# Designing a minibinder against a RimJ/RimL N-acetyltransferase

A phenylalanine on a surface helix marks this site on a RimJ/RimL family protein N-acetyltransferase from Cohaesibacter. Nearby lie a proline-rich loop and a pair of strands joined by a short turn. The binder is a 66-residue, three-helix miniprotein.

Target sequence: MLPTYETERLIFRERTLDDLDACVAMDLDPEVVKYIRPTPPEPEHRIFMRESISRDYGDGLGFWSIFEKAGEGVEGAFIGWVLLVPLAGEGPEVEIGYRFVQRAWGKGYATEAAIVIREYSFQKLGLDAICGVTDPDNAASQHVLQKIGLSRKGDRFAYGEVLSFFLLTRENWIAGSAERETHGQV

Starting binder: MDEEEFEEAKRNIKLWFLAYLKEKEQEFGENYGKKYVEQIEELKEEVKKMDDDDFFEFYIHLKNRF

Computed backbone of the complex, before any changes:
């Protein structure tokens, strides 16, 4: 079972089958999936999504559904998810990723959510590194990865795609934390 | 969900993905060169050898990232 989190604006909880309709609806928006492999047609996509949501990744890994707060501790609207899973299902790298509904864009939500999961990765799980992959043309996604401290390490062919690969090591996360503390940043 | 419906979905996603890789092969040949075309060809052959269950396990890990 994944831990729950709360920020000033967001609530995080383990993604469950209660989120199935919202996840499918998000993926139907062509702007949301613009840089993502084409979604198979219905009913295959919903069947896939049900299986994906039901999967147990173990080791404190998986998906968090993200909600706007409607009050203290109160879930409002579903706005997307953040994942932490083995890259390509095998690792050894652990991938951070995210997807948000279009109405949630431009508010800093992806960065806010990804920072929480970044800290969880290193503080609670004790990982040696996290990575992210994204389409080379997806500047917004690359920007979020860079904002949370990942650095571009080149291109990789993966999943039938040429993807930009980003990495943050524990060593660099430690160094970045020290700089934030020294300069009074939180 | 109906077990037959789930088994049919796995086969349909596999066929859809092979068609997608064929399209990507043309794109890579035009934009990225021979190395990536060879990697696409290798992936297509690996996917064709998979039964529907093996393919679905492979595929679910692909889609979880996005």
């Amino acid at each position: 079972m994944l831990p729950t989190y709360e920020t000033e604006r967001l609530i995080f909880r383990e993604r469950t089958l209660d989120d199935l309709d919202a996840c499918v609806a998000m993926d139907l928006d062509p702007e949301v999936v613009k840089y993502i492999r084409p979604t198979p047609p219905e009913p295959e996509h919903r069947i896939f999504m049900r299986e994906s949501i039901s999967r147990d990744y173990g080791d404190g890994l998986g998906f968090w559904s993200i909600f706007e707060k409607a009050g203290e501790g109160v879930e409002g609207a579903f706005i997307g998810w953040v994942l932490l899973v083995p890259l390509a299902g095998e690792g050894p790298e652990v991938e951070i990723g995210y997807r948000f509904v279009q109405r949630a864009w431009g508010k800093g939500y992806a960065t806010e959510a990804a920072i929480v999961i970044r800290e969880y990765s290193f503080q609670k799980l004790g990982l040696d590194a996290i990575c992210g992959v994204t389409d080379p043309d997806n500047a917004a996604s690359q920007h979020v990865l860079q904002k949370i401290g990942l650095s571009r390490k080149g291109d990789r062919f993966a999943y039938g795609e040429v993807l930009s690969f980003f990495l943050l090591t524990r060593e660099n996360w430690i160094a970045g934390s020290a700089e934030r503390e020294t300069h009074g940043q939180v | 969900m109906d077990e037959e419906e789930f088994e049919e979905a796995k086969r349909n996603i596999k066929l859809w993905f092979l068609a997608y890789l064929k399209e990507k092969e043309q794109e890579f040949g035009e934009n990225y060169g021979k190395k990536y075309v060879e990697q696409i060809e290798e992936l297509k052959e690996e996917v064709k050898k998979m039964d529907d269950d093996d393919f679905f396990e492979f595929y679910i890990h692909l889609k979880n990232r996005f």

Every structure and effect here is computed, and none has been confirmed by experiment. All changes are in the binder, and each variant is built on and compared with the incumbent, the best design so far.

## The target's strands and the binder's tail

Binder F28, in helix 1, lies against target F157, G160, E161 and V162, while F66, in the tail, touches target I36. What do F28I and F66P do together?

Prediction: Binding stays about level, so the starting design remains the incumbent. I28 keeps only target V162, and P66 meets target G97 and Y98. Either neither ring is essential or the effects offset each other.

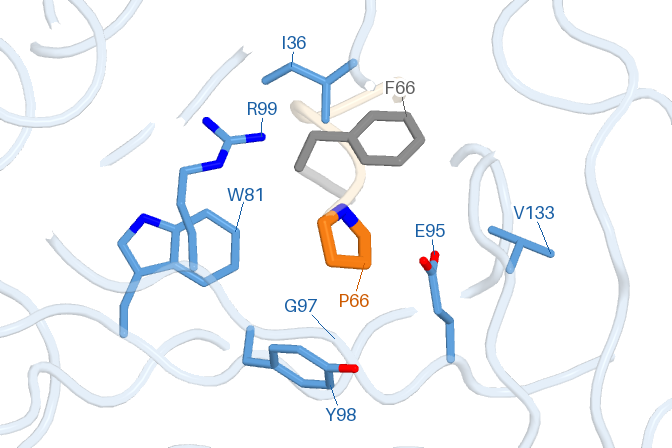
F66P near target I36, G97 and Y98, with the old side chain in gray, the new one in orange and target residues in blue. Only one of the repeated predictions is pictured each time, with dashes for its possible hydrogen bonds; a bond that most other predictions lack is treated as absent in the text.

In helix 2, binder Y36 rests on target F157 and V162. How does Y36L fare?

Prediction: No real change in binding is expected, and Y36 stays. Leucine reaches the same partners, which suggests that nonpolar contact matters here more than the ring or its hydroxyl.

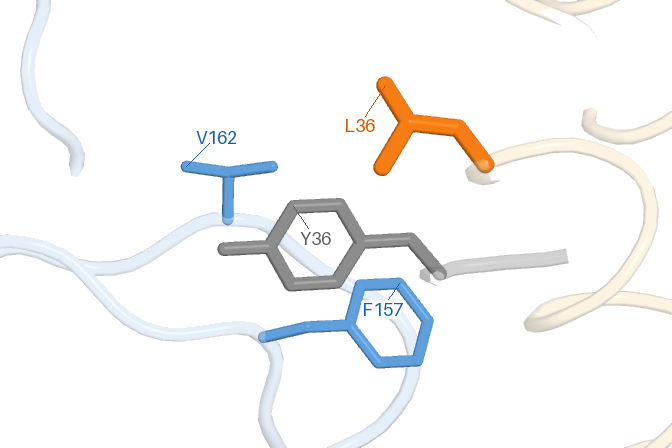
Y36L beside target F157 and V162.

## The target's helix and its surroundings

Binder A9 faces target I47, and binder K63 touches target F48 while hydrogen-bonding to the backbone of target R37. What follows from A9Y with K63W?

Prediction: The pair is expected to hurt and is dropped. The binder cannot be placed reliably, so its new contacts are unknown. Both changes add bulk, making crowding a plausible cause.

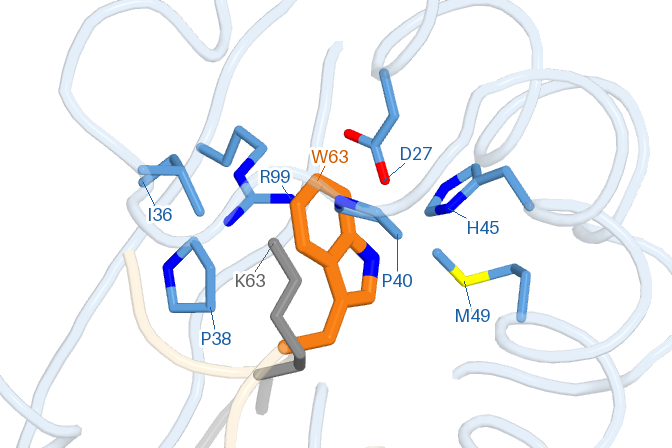
K63W among target I36, P38, P40, H45 and M49.

What about A9Y alone, replacing the methyl group that meets target I47?

Prediction: This is predicted to weaken binding greatly, again without a dependable placement, and A9 stays. The tyrosine is enough to do the damage, probably because the two helices approach too closely to admit a ring.

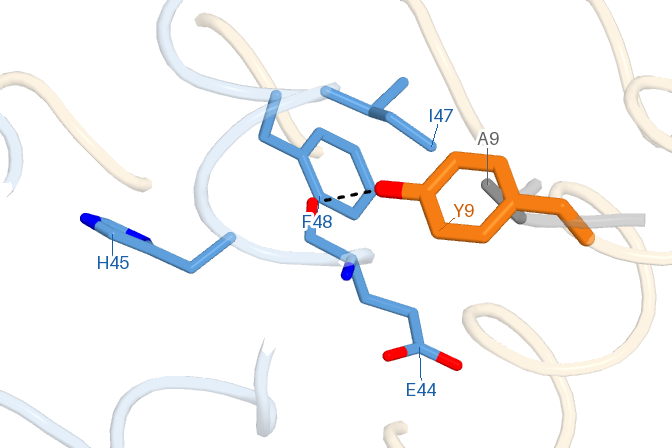
A9Y beside target E44, H45, I47 and F48.

Binder I40 contacts target F157. Binder R65 touches target E95, V133 and Y159, and sits near the like charge of target R37. Where do I40S and R65Y lead?

Prediction: They make little difference to binding and are not kept. S40 still meets target F157, which binder L43 now also reaches, and Y65 lies against target I36, Y159 and L163. Relief of charge repulsion may offset a smaller nonpolar surface at position 40.

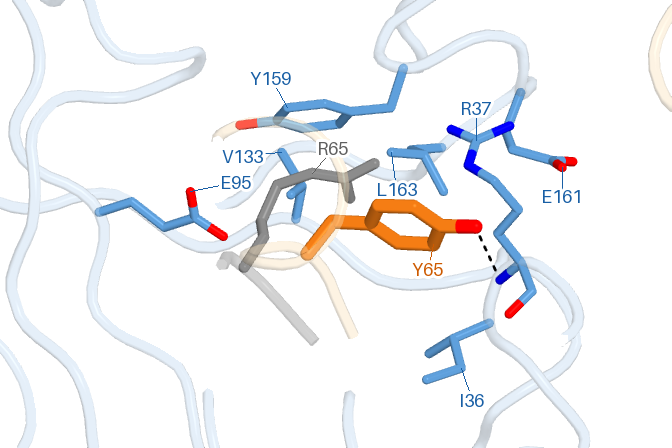
R65Y near target I36, R37, Y159 and L163.

Binder L43 only grazes target Y159 and G160, whereas binder F56, in helix 3, leans on target F48 and E51. What is the effect of L43F with F56L?

Prediction: The variant is predicted to weaken binding and is set aside. No trustworthy complex emerges. Losing the ring beside target F48 could be responsible, but so could added bulk at position 43.

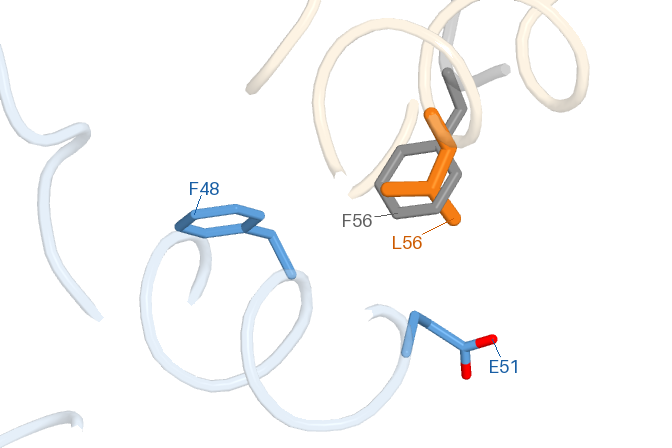
F56L beside target F48 and E51.

## Around the proline-rich loop

Binder Y20 lies along target R37 and P38 and hydrogen-bonds to target E161. What happens with Y20F?

Prediction: Binding is expected to be much the same, and the incumbent stands. F20 keeps the loop contacts without the hydrogen bond. That bond appears to add little, perhaps because water serves the glutamate equally well.

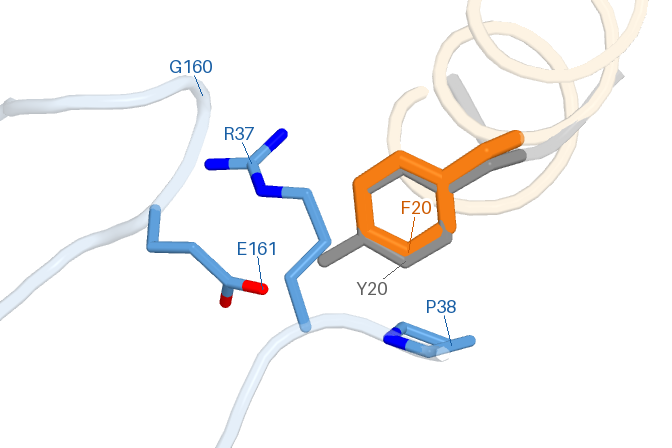
Y20F among target R37, P38, G160 and E161.

Binder I60 sits against target F48, S52 and R55, and binder R65 against target E95, V133 and Y159, close to target R37. How do I60V and R65G compare?

Prediction: The result is roughly a tie, and neither is adopted. V60 holds target F48 and R55 but lets go of S52, while G65 just brushes target I36 and Y159. The arginine again seems dispensable.

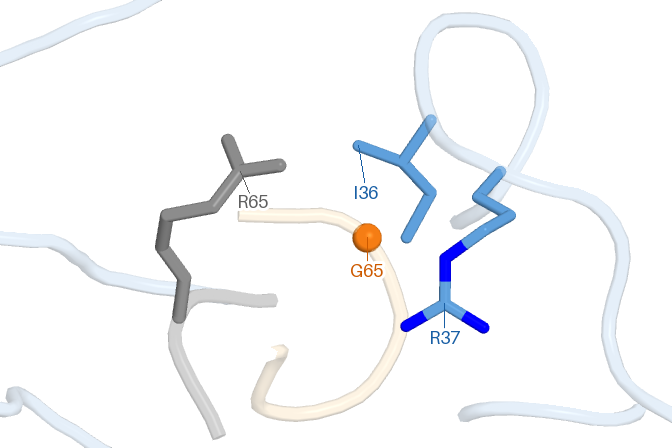
R65G near target I36 and R37, with the old binder overlaid on the new pose.

Binder F6 touches target I47, and binder K63 links target F48 to the backbone of target R37. What comes of F6L and K63G?

Prediction: Together they are predicted to strengthen binding, and this variant becomes the incumbent. L6 meets target E51, G63 makes only faint contact with target R37, and binder H61 gains a hydrogen bond to target R55. Glycine may let the tail settle and removes a positive charge near an arginine, though neither change can be credited alone.

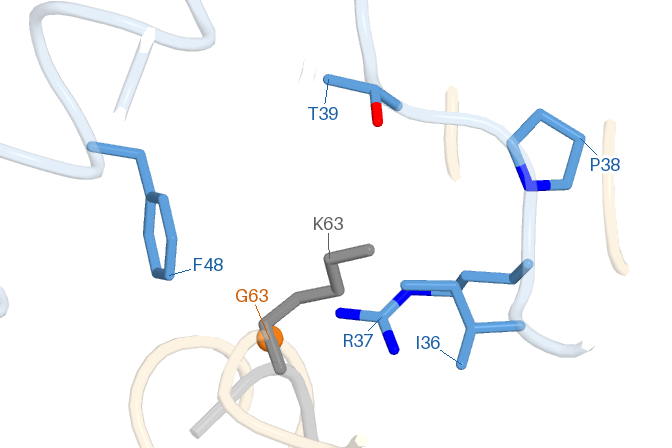
K63G near target I36, R37, P38 and F48.

Binder I13 contacts target E44, Q39 contacts target F157, F56 contacts target F48 and E51, and G63 skims target R37. What do I13H, Q39L, F56N and G63L do as a set?

Prediction: They are expected to hurt badly and are all discarded. The binder's position becomes uncertain. Polar side chains at the nonpolar positions 13 and 56 are suspects, as is renewed bulk at 63, but their effects cannot be separated.

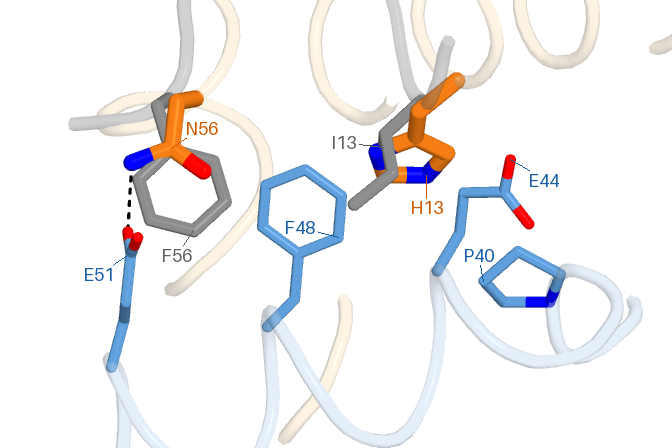
I13H and F56N near target P40, E44, F48 and E51.

## The turn and the end of helix 3

Binder K24 forms a salt bridge with target E161. What is the result of K24Q?

Prediction: Binding is essentially unchanged, and K24 stays. Q24 hardly reaches target G160 and E161, but binder R65 now pairs with that glutamate, which may mask the loss.

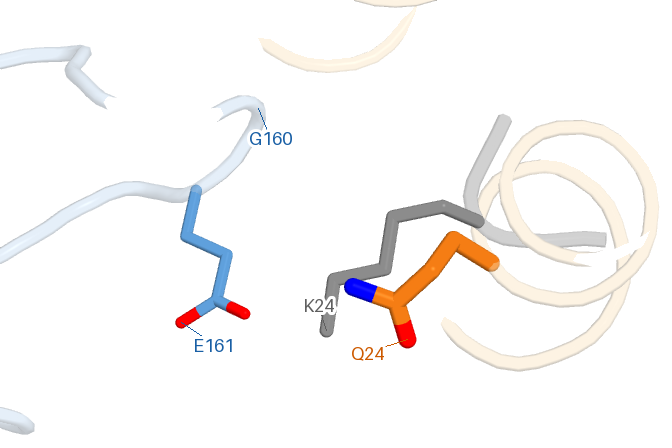
K24Q beside target G160 and E161.

Binder Y20 touches target R37 and P38 and hydrogen-bonds to target E161, while binder Y59 meets target F48. Binder L62 and R65 both contact target Y159, and L62 has a backbone hydrogen bond to target R37. How does the combination of Y20F, Y59L, L62E and R65P fare?

Prediction: It is expected to help, and all four changes enter the incumbent. E62 forms a salt bridge with target R37, touches target A88 and Y159, and bonds backbone to backbone with target G89. P65 meets target F48 and F63, L59 retains target F48, and F20 spans the proline-rich loop and target G160 and E161.

Adding an acid and removing an arginine plausibly suits the positive charge of target R37, and proline may stiffen the tail. Only Y20F has been tried alone, with no clear effect in the starting design.

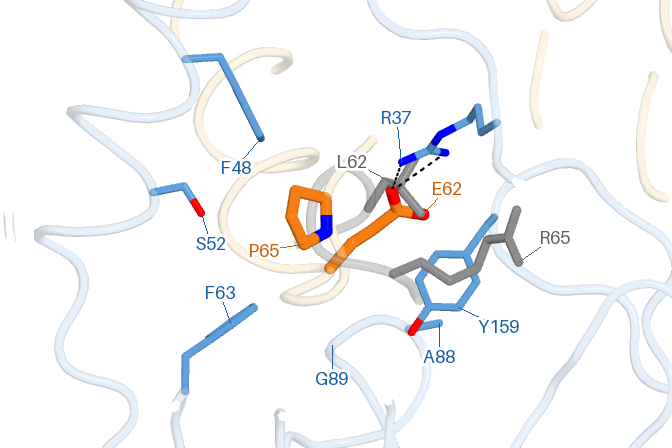
R65P and L62E among target R37, F48, F63, G89 and Y159, with the old binder overlaid on the new pose.

Binder E62 pairs with target R37 and adjoins target A88, G89 and Y159. Binder F66 now lies among target T39, P40, H45 and F48, its backbone bonded to target R99. What about E62I with F66Y?

Prediction: These changes are predicted to weaken binding and are not carried forward. I62 preserves the contacts with target A88, G89 and Y159 but cannot form the salt bridge. Y66 shifts to target I36 and hydrogen-bonds to the backbone of target R37. The lost charge pair is a likely cause, though the displaced ring may contribute.

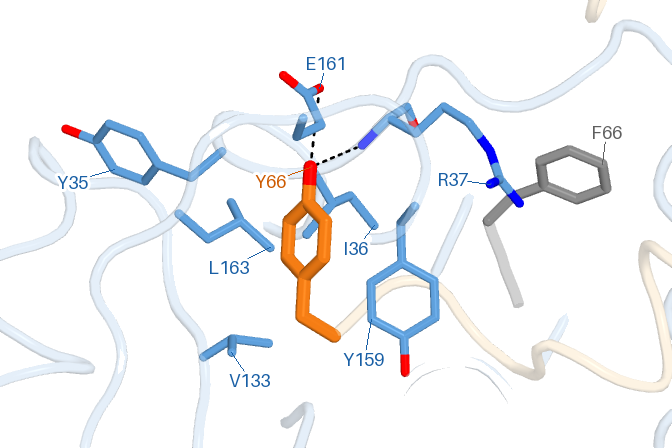
F66Y near target I36, R37 and Y159, with the old binder overlaid on the new pose.

## Along the binder's helix 1

Binder W16 covers target P38, T39 and P40. What does W16F do?

Prediction: It is expected to neither help nor hurt, so W16 remains. F16 covers the same stretch and also target P41. Flat rings pack well against prolines, and either size seems adequate.

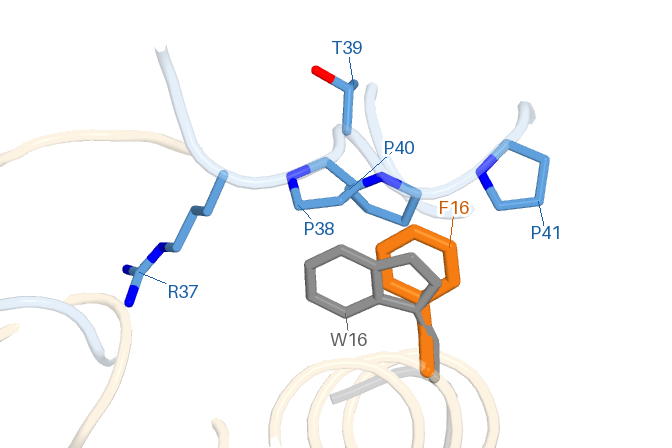
W16F along target R37, P38, T39, P40 and P41.

Binder F28 rests on target F157, E161 and V162, and binder F56 on target F48 and E51. What follows from F28L and F56E?

Prediction: A large loss of binding is predicted, and the incumbent holds. L28 retains only target V162, E56 sits near the like charge of target E51, and binder E62 loses its bonds to target R37 and G89. Since F28I was tolerated in an earlier pair, the acid at 56 is the likelier cause, although it is not tested alone.

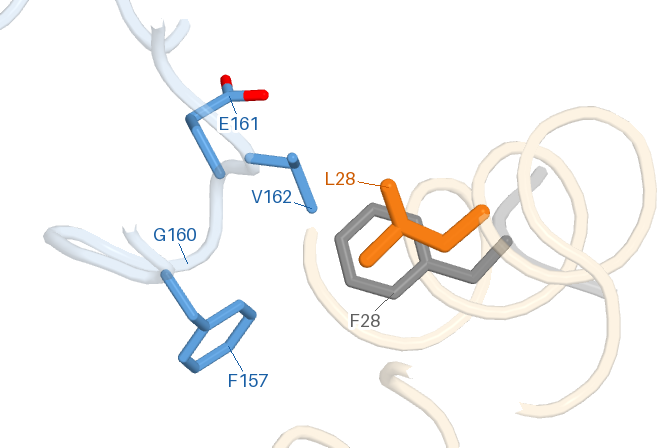
F28L beside target F157, G160, E161 and V162.

Binder I13 sits against target P40 and E44. How does I13L fare?

Prediction: This change is predicted to strengthen binding and joins the incumbent. Leucine touches the same residues, so the contacts do not explain the gain. Its greater preference for helices, or a better-fitting shape, might.

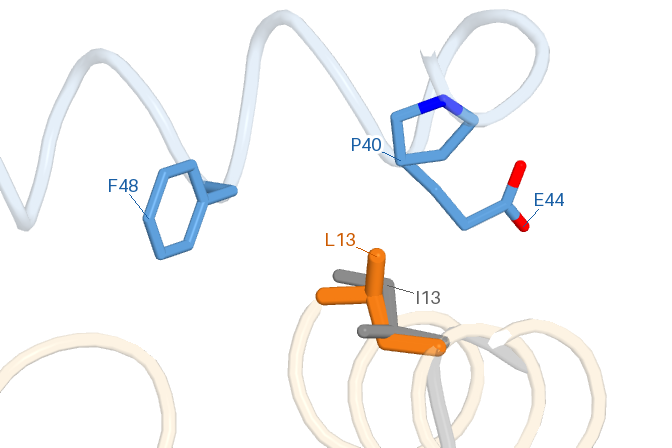
I13L beside target P40, E44 and F48.

Binder F28 still contacts target F157, E161 and V162, while binder E46, in helix 2, has no lasting contact with the target. What do F28I and E46K do together?

Prediction: The pair is expected to help and becomes the incumbent. I28 keeps target F157 and V162, and K46 stays clear of the interface. Elsewhere, the backbones of binder I60 and H61 gain hydrogen bonds to target R55, and binder F56 loses touch with target F48. A small shift in seating or an effect of overall charge is possible, but neither change is isolated.

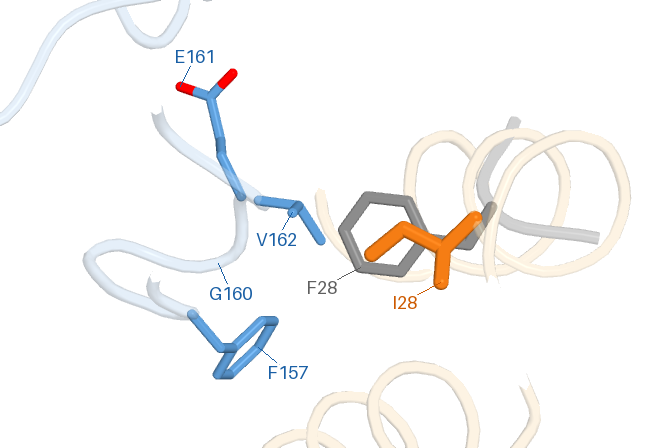
F28I beside target F157, G160, E161 and V162.

## What this target wants

The best design overall carries F6L, I13L, Y20F, F28I, E46K, Y59L, L62E, K63G and R65P. It is predicted to bind far more strongly than the starting design, with a confidently modelled interface.

Final binder: MDEEELEEAKRNLKLWFLAFLKEKEQEIGENYGKKYVEQIEELKEKVKKMDDDDFFEFLIHEGNPF

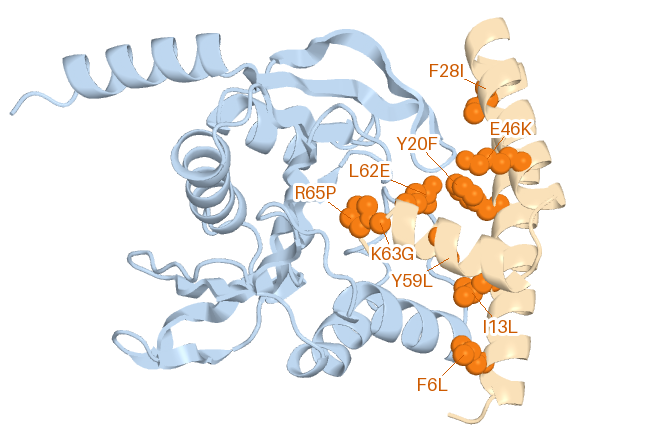
The final complex, with the target in pale blue, the binder in pale orange and side chains that differ from the start as orange spheres.

Against the target's helix, the predictions favor a small residue at binder position 9, facing I47, and leucine at 13, facing P40 and E44. Nonpolar side chains at binder 56, 59 and 60 cover target F48 and E51. Every variant that replaces binder F56 is predicted to bind more weakly, though each carries other changes too.

The proline-rich loop is matched by aromatic rings at binder 16 and 20, where neither the larger ring of tryptophan nor the hydroxyl of tyrosine appears necessary. Target F157 and V162 take nonpolar side chains at binder 28 and 36, and these need not be aromatic. Near target R37, the predictions favor glutamate at binder 62, glycine at 63 and proline at 65, each supported only in combination with other changes.

The clearest thing to avoid is a bulky ring at binder position 9. The predictions also argue, less directly, against an acid at 56 beside target E51, large side chains at 63, and giving up the salt bridge to target R37.